Recognition of a Providencia fimbrial protein by a minibinder

The target was a fimbrial protein from Providencia, possibly a single domain of it, and the binder was a minibinder of 88 residues. All complexes described here were modeled, and all binding outcomes are predictions drawn from those models.

Target sequence: MNGEIVDTACAIDIGSRDQTINMGVLPTSYIREVGKGPIKEFNIKLVDCRWEKYSKDNNEWNSLEVTFDGPSEGNFFTLSGEAKGVQLALHDISGYSITPGKPLPALGITPGTMMLKYQMQLVTNYHPIKSGNYQTLLRFKVDYY

Starting binder: GKSQYGEIIVKFPVEDDNGKISKKTLLEFYESAEKEKERREKVLKEDPTEDAKKFSKEQNEPYEIILKLVEKMKKNPGSDTVDVRLNQ

Backbone model:
């Protein structure tokens, strides 16, 4: 139980607040030939969502925006460790590209539980791919309006 | 407006041009993946919905592959690398 009092329409489920996503062993020959790797889906679960639009400025109470940020170069997230030759692309489930630091289009809030679904995919930057352990840390922000 | 934050660590091993990964890389990745598997199992016990079960299964698949690679590594103790191909 979190002791924080929050003034937000939803709470981020504890299982979504800190995730590690294992993309599996990267098949370098496939990425080199196709330019991108397999798509990996992930989600952010919001719970205890409430919709308060009974009598006043209810438009501010029924939407949210998600922003992803982290080490980046242009429209792609960069990797650290031994990383060379690939970067990380994010999309929402509709295929809308996620630009690091830029809010995604606002979503209407559904009372109860919301499951926000996203995709990530490795892309080549056409530099040589080096073997090793690749990693990055992404942060996400949910703003309520 | 008000904001809430979360974090996502993305980690994975990258094979070399011969389809191999080093023993060191494999073991580092395995340790990280095992910790995340344990975390997801705890979350699933508190939220045993079908969506949570499906998500947990999908997140665990790469760990299962890594376990097989670790076993393959153990069967070839004289090598510093492991061939990532598990099926023929």
């Amino acid at each position: 139980m979190n002791g924080e009092i929050v003034d937000t329409a939803c709470a981020i489920d504890i299982g979504s607040r800190d995730q590690t996503i294992n993309m599996g062993v990267l098949p370098t020959s496939y990425i080199r030939e196709v330019g991108k790797g397999p798509i990996k889906e992930f989600n952010i679960k919001l719970v205890d969502c409430r919709w308060e639009k009974y009598s006043k400025d209810n438009n501010e109470w029924n939407s949210l925006e998600v922003t992803f940020d982290g080490p980046s170069e242009g429209n792609f997230f960069t990797l650290s460790g031994e990383a060379k030759g690939v970067q990380l692309a994010l999309h929402d489930i509709s295929g809308y590209s996620i630009t690091p630091g830029k809010p995604l289009p606002a979503l209407g809030i559904t009372p109860g539980t919301m499951m926000l679904k996203y995709q990530m995919q490795l892309v080549t930057n056409y530099h040589p791919i080096k073997s090793g352990n690749y990693q990055t840390l992404l942060r996400f922000k949910v703003d309520y309006y | 407006g008000k904001s809430q934050y979360g974090e996502i660590i993305v980690k994975f091993p990258v094979e070399d041009d011969n389809g191999k990964i080093s023993k060191k890389t494999l073991l580092e990745f395995y340790e990280s993946a095992e910790k995340e598997k344990e975390r997801r199992e705890k979350v699933l016990k508190e939220d045993p919905t079908e969506d949570a079960k499906k998500f947990s299964k999908e997140q665990n698949e790469p760990y299962e592959i890594i376990l097989k690679l670790v076993e393959k590594m153990k069967k070839n103790p004289g090598s510093d690398t492991v061939d990532v191909r598990l099926n023929q």

The site was a long groove, with target residues 17 to 26 along one side and 132 to 144 along the other. The binder's first strand lay between them, hydrogen bonding to both backbones and turning I8, V10 and F12 toward the hydrophobic interior. The binder's helices rested on the neighboring surface. Each step mutated the current lead, the best design up to that point, and was compared with it.

The first step was F12L + R40Q. In the binder's strand, F12 had touched target M23, L26, L79, L122 and Y134, while R40, in the first helix, only grazed target T20. Predicted binding was reduced, and the starting design remained the current lead. Leucine kept the backbone pairing with Y134 but no longer reached L79, and Q40 had no lasting partner. The cost could not be assigned to either mutation alone.

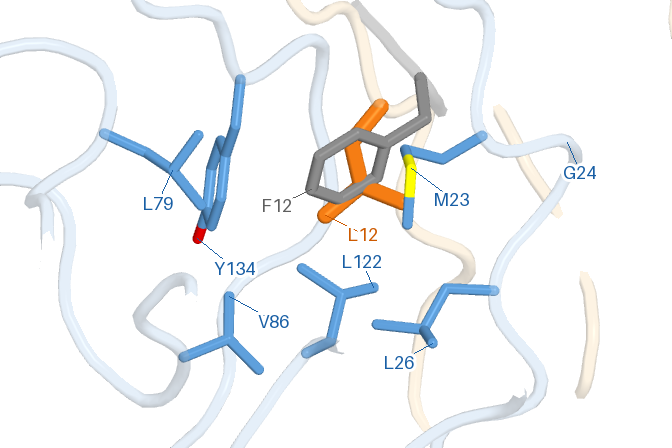
F12L near target M23, L26, L79, L122 and Y134, with the old side chain in gray, the new one in orange and target residues in blue. Dashes in these pictures mark polar contacts in a single prediction; a bond that most other predictions lack is treated as absent in the text.

Next came Q4E + P13F, both in the first strand. Q4 had lain against target T8, I12 and Y144, and P13 against target V25. The pair was predicted to bind far better and became the current lead. E4 kept a hydrogen bond to Y144, added one to the I12 backbone and formed a salt bridge with target R17, although that bridge did not persist in later models. F13 reached target G132 and N133 and gained a backbone hydrogen bond to G24. Proline lacks an amide hydrogen, so replacing it probably completed the strand pairing, but both mutations may have contributed.

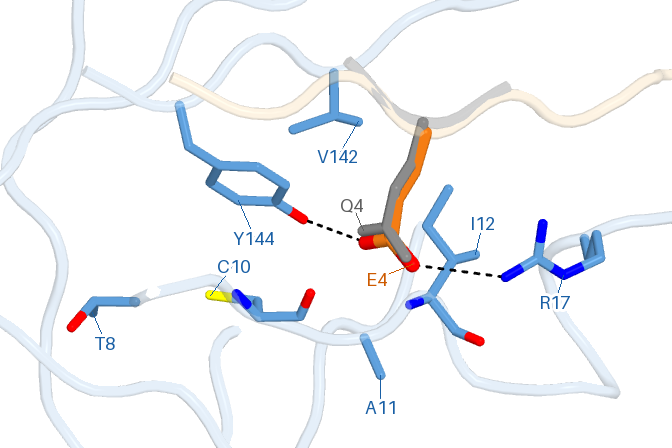
Q4E beside target T8, A11, I12, R17 and Y144.

In E7A + Q59M, two polar residues became nonpolar. Binder E7 had paired with the backbone of target R17 and Q19 and touched L137, close to the like charge of D18. Q59, in the second helix, had touched target I39 and hydrogen bonded to Q121. The calculation strongly disfavored the variant, which was dropped. It could not be placed reliably on the target, so no new contacts could be read. Any relief of repulsion from D18 apparently failed to offset what was lost.

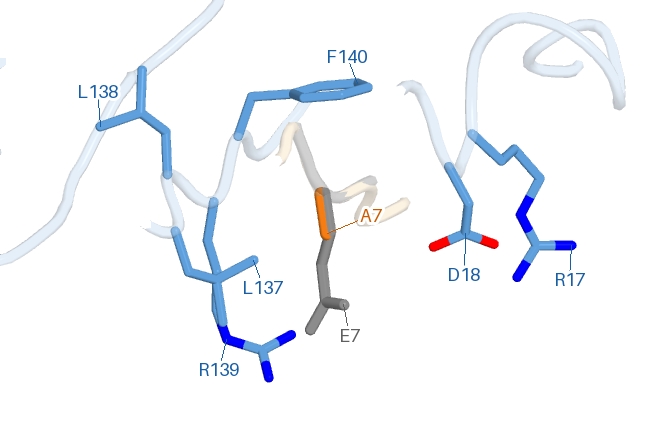
The site of E7A, with target R17, D18, L137 and R139.

G1M + L86R altered both ends of the binder. G1 had scarcely met target Y144, whereas L86, in a loop, had rested on target E33 and made a backbone hydrogen bond with it. This design was far inferior by the score and was set aside. M1 only brushed target D143, Y144 and Y145. Despite its complementary charge, R86 held no contact with E33, and binder E15 lost its backbone pairing with target T28. The far end of the strand may have been loosened.

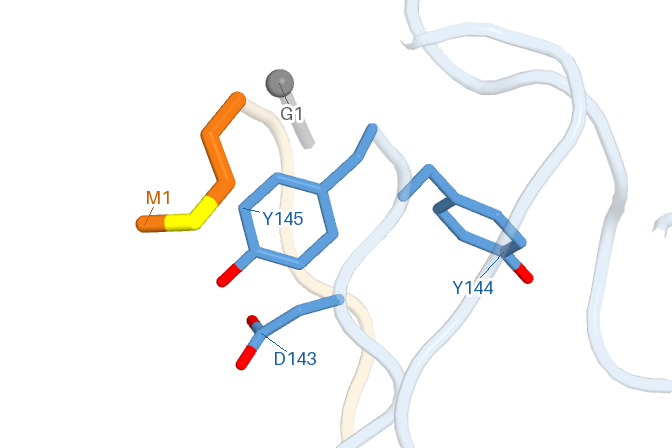
G1M next to target D143, Y144 and Y145.

The following step was Y5F + K20L. Binder Y5 had leaned on target K141, with a backbone hydrogen bond to R17, and K20, in the second strand, had been at the fringe of target S29. Predicted binding fell sharply, and neither mutation was kept. F5 preserved the tyrosine's contacts, and L20 found no stable partner. Nearby, binder D17 exchanged its contacts with target P27 and S29 for a salt bridge to R32. These shifts did not clearly explain so large a loss.

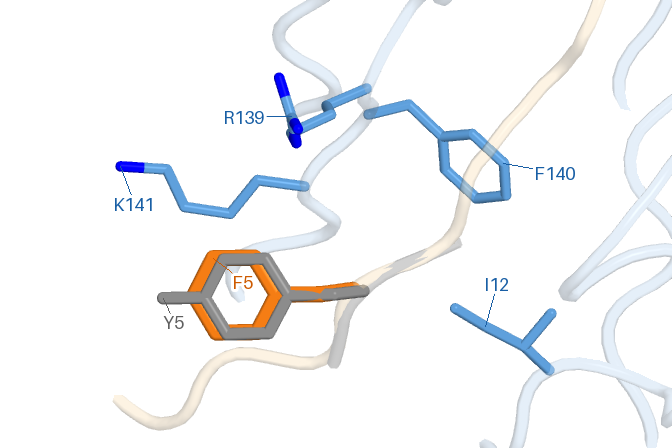
Y5F with target R139, F140 and K141.

F12V was then made alone. In the current lead, F12 touched target M23, L79, V86, L122 and Y134. The variant was superior by the score and took over as the current lead, now carrying E4, V12 and F13. Valine retained M23, L122 and the pairing with Y134 while giving up L79 and V86. Added contact therefore did not account for the gain. A compact side chain that favors strand geometry may have seated more easily in the groove.

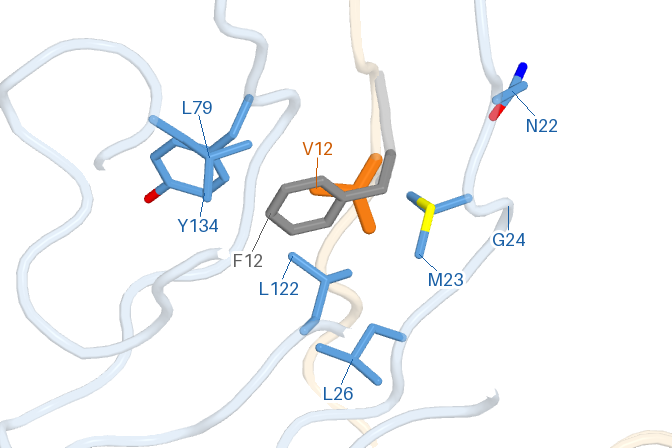
F12V among target M23, L26, L79, L122 and Y134.

K11R + F55Y combined a strand mutation with one in the second helix. K11 had touched target T20 and paired with the backbone of I21 and M23, while F55 had rested on target H91 and G95. The pair was predicted to bind worse and was not retained. R11 added a hydrogen bond to target Q135, but Y55 sat on a different patch, at target Q19, F42 and N43, and binder E15 lost its pairing with T28. The new hydrogen bonds seemingly did not repay the rearrangement.

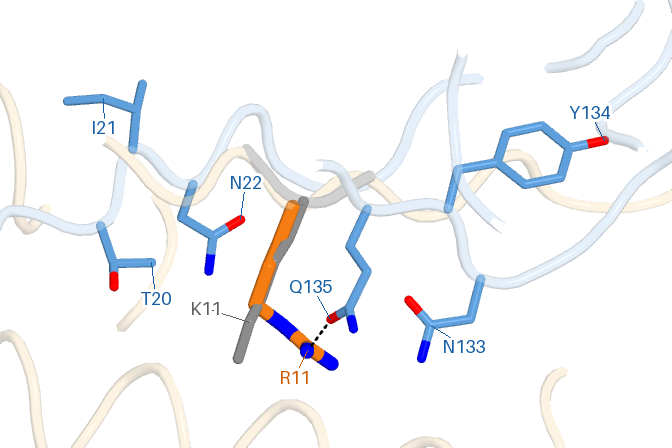
K11R near target T20, N22 and Q135.

E7D shortened the binder's acidic side chain that touched target L137 and lay close to D18. Predicted binding was essentially unchanged, so E7 stayed. Aspartate kept the L137 contact, the backbone bonds to target R17 and Q19, and the proximity to D18. Side-chain length seemed to matter little here.

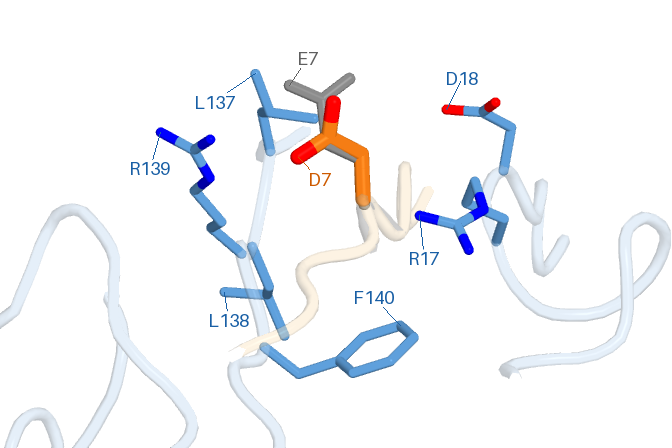
E7D with target R17, D18, L137 and R139.

In I9L + R39I, the strand residue I9 had touched target T20 while pairing with Q19 and I21. R39, in the first helix, had lain against target I93 and hydrogen bonded to its backbone. The calculation had no real preference, and the current lead stood. L9 extended to target Q135 and L137, whereas I39 kept the I93 contact without the hydrogen bond. Either both mutations were neutral or their effects canceled.

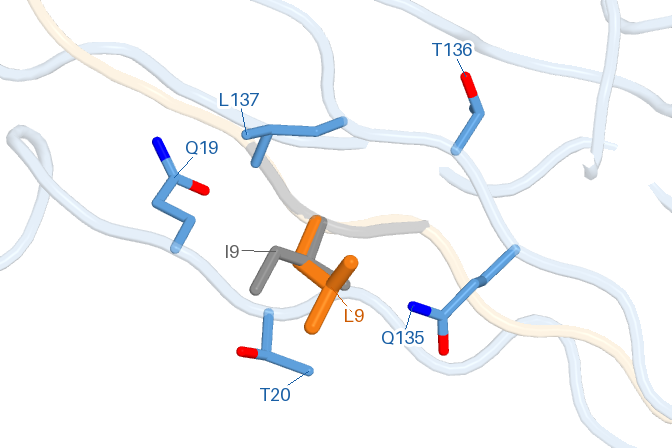
I9L near target T20, Q135 and L137.

T25L enlarged a residue in the binder's first helix that had only skimmed target P27. It was not expected to alter affinity appreciably and was not adopted. Leucine did settle against the proline ring, but a small hydrophobic contact outside the groove apparently added little.

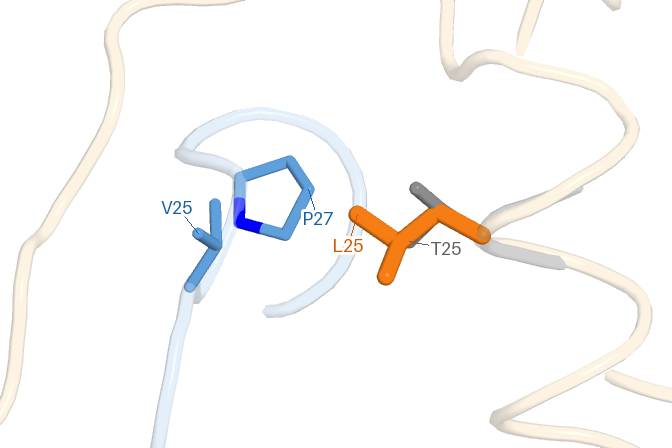
T25L beside target V25 and P27.

R39L + I65L changed a residue in each helix. R39 had engaged target I93, and I65 had touched target E33 and V34. The variant scored about level with the current lead, which was kept. L39 stayed against I93 without a hydrogen bond, and L65 held only V34. Both helical positions appeared to tolerate leucine.

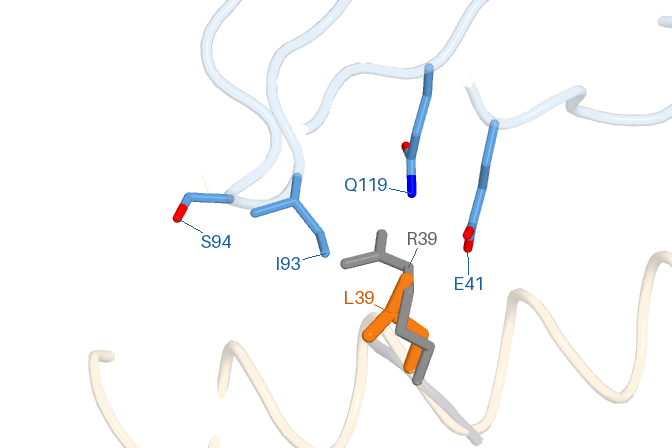
R39L near target I93, S94 and Q119.

K2V replaced a lysine at the start of the binder's strand that had touched target D7, T8 and W61. Predicted binding held steady, and K2 remained. Valine lost D7 but kept T8, W61 and the backbone pairing with target Y144, suggesting that the positive charge was dispensable.

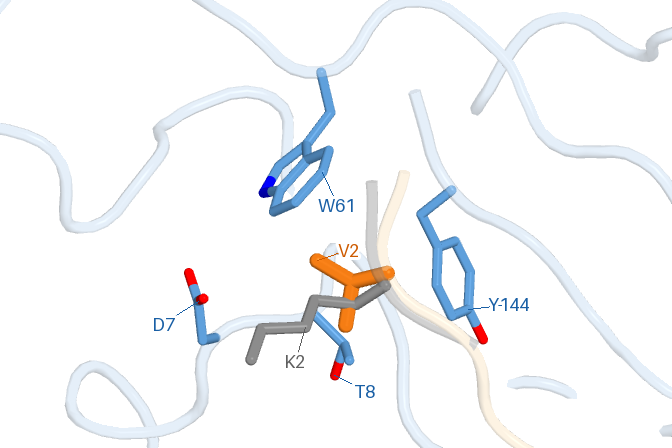
K2V with target D7, T8, W61 and Y144.

F13L removed the binder's aromatic ring that had lain across target V25, G132 and N133. This single mutation was expected to reduce affinity greatly, and F13 was retained. Leucine preserved the backbone bonds to target G24 and L26 and the contact with V25, but fell short of G132 and N133. Backbone pairing was thus not sufficient. The broad ring probably helped by spanning both edges of the groove, where glycine leaves room for a flat side chain.

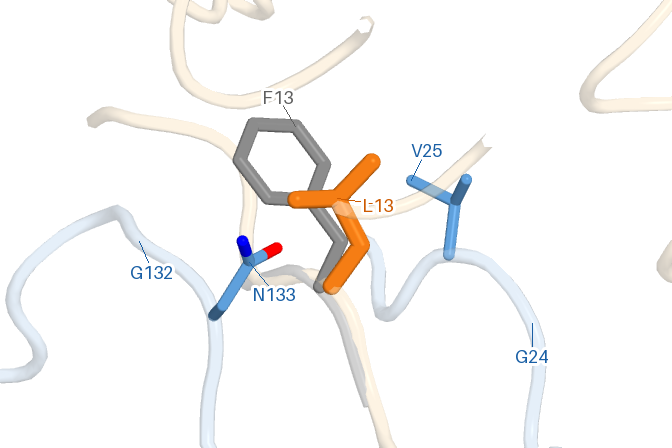
F13L among target G24, V25, G132 and N133.

E4D + V12T made two conservative changes in the strand. E4 had touched target A11, I12 and Y144, hydrogen bonding to the latter two, and V12 had touched target M23, L122 and Y134. The pair was strongly disfavored and was discarded. D4 formed a salt bridge with target R17 but lost both side-chain hydrogen bonds. T12 bonded to the target G24 backbone and lost side-chain contact with Y134. The shorter acid, the hydroxyl in a hydrophobic pocket, or both could have been responsible.

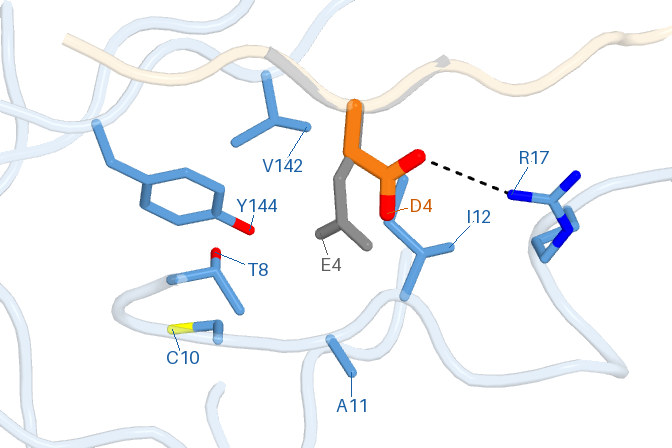
E4D beside target A11, I12, R17 and Y144.

R39L was also tried by itself, again replacing the arginine that touched target I93 and bonded to its backbone. Predicted binding was about the same, and R39 stayed. Leucine kept the contact without the bond, and binder E36 lost its hydrogen bond to target Q119, as in the other variants at this position. Neither bond appeared to be essential.

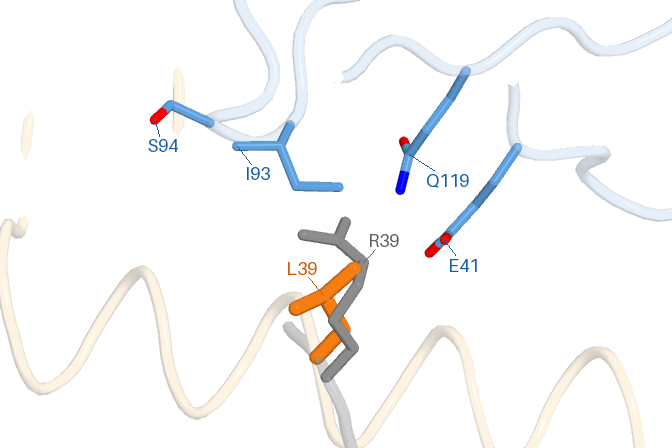
R39L alone, with target E41, I93, S94 and Q119.

V12I + F55L exchanged two hydrophobic residues. V12 had touched target M23, L122 and Y134, and F55 target H91 and G95. The design was predicted to bind much worse and did not replace the current lead. Isoleucine gained target L26 but lost side-chain contact with Y134. L55 moved from H91 toward target Y96, and binder Q59 lost its hydrogen bond to target Q121. A poorer fit at either position could explain the result.

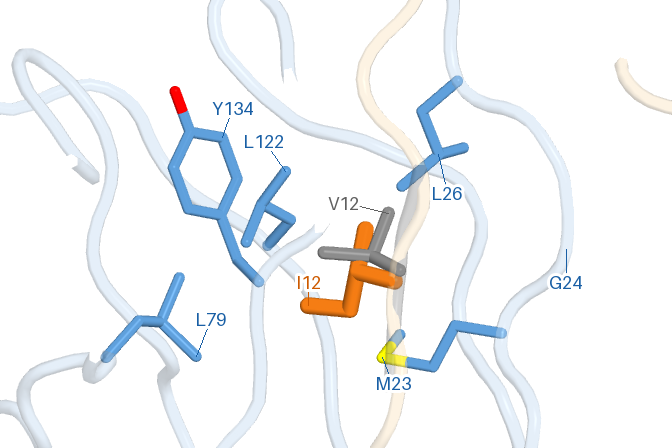
V12I among target M23, L26, L122 and Y134.

The best design overall carried Q4E + F12V + P13F. It had a confidently modeled interface and was predicted to bind far better than the starting design.

Final binder: GKSEYGEIIVKVFVEDDNGKISKKTLLEFYESAEKEKERREKVLKEDPTEDAKKFSKEQNEPYEIILKLVEKMKKNPGSDTVDVRLNQ

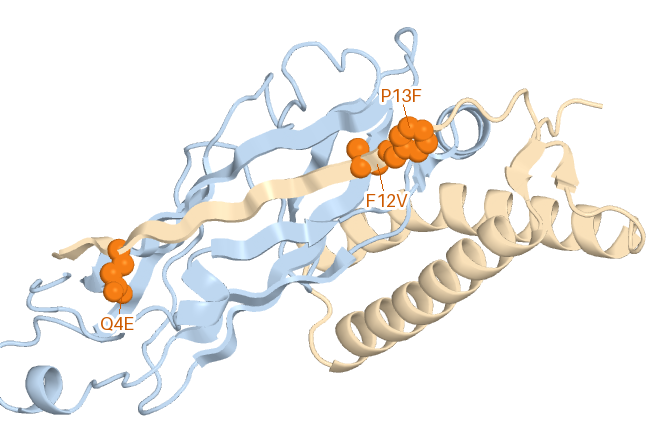
The final complex, with the target in pale blue, the binder in pale orange and the side chains that differ from the start as orange spheres.

For this target, the predictions favor a binder strand that fills the groove and pairs with both edges, from K2 at target Y144 to E15 at target T28. Hydrophobic side chains at binder positions 8, 10 and 12 face the interior, although the first two were never varied. The clearest preferences are valine over phenylalanine at position 12 and phenylalanine over leucine at position 13, where the ring spans target V25, G132 and N133. Glutamate at position 4, long enough to hydrogen bond with target I12 and Y144, belongs to the favored combination but was never tested alone.

Binder positions 2, 7, 9, 25, 39 and 65 accepted the substitutions K2V, E7D, I9L, T25L, R39L and I65L without predicted gain. The calculations advise against leucine at position 13 and, less certainly because the mutations came in pairs, against aspartate at 4, threonine or isoleucine at 12, and replacing F55, Q59 or L86. They favor a close fit along the groove over extra contacts at its margins.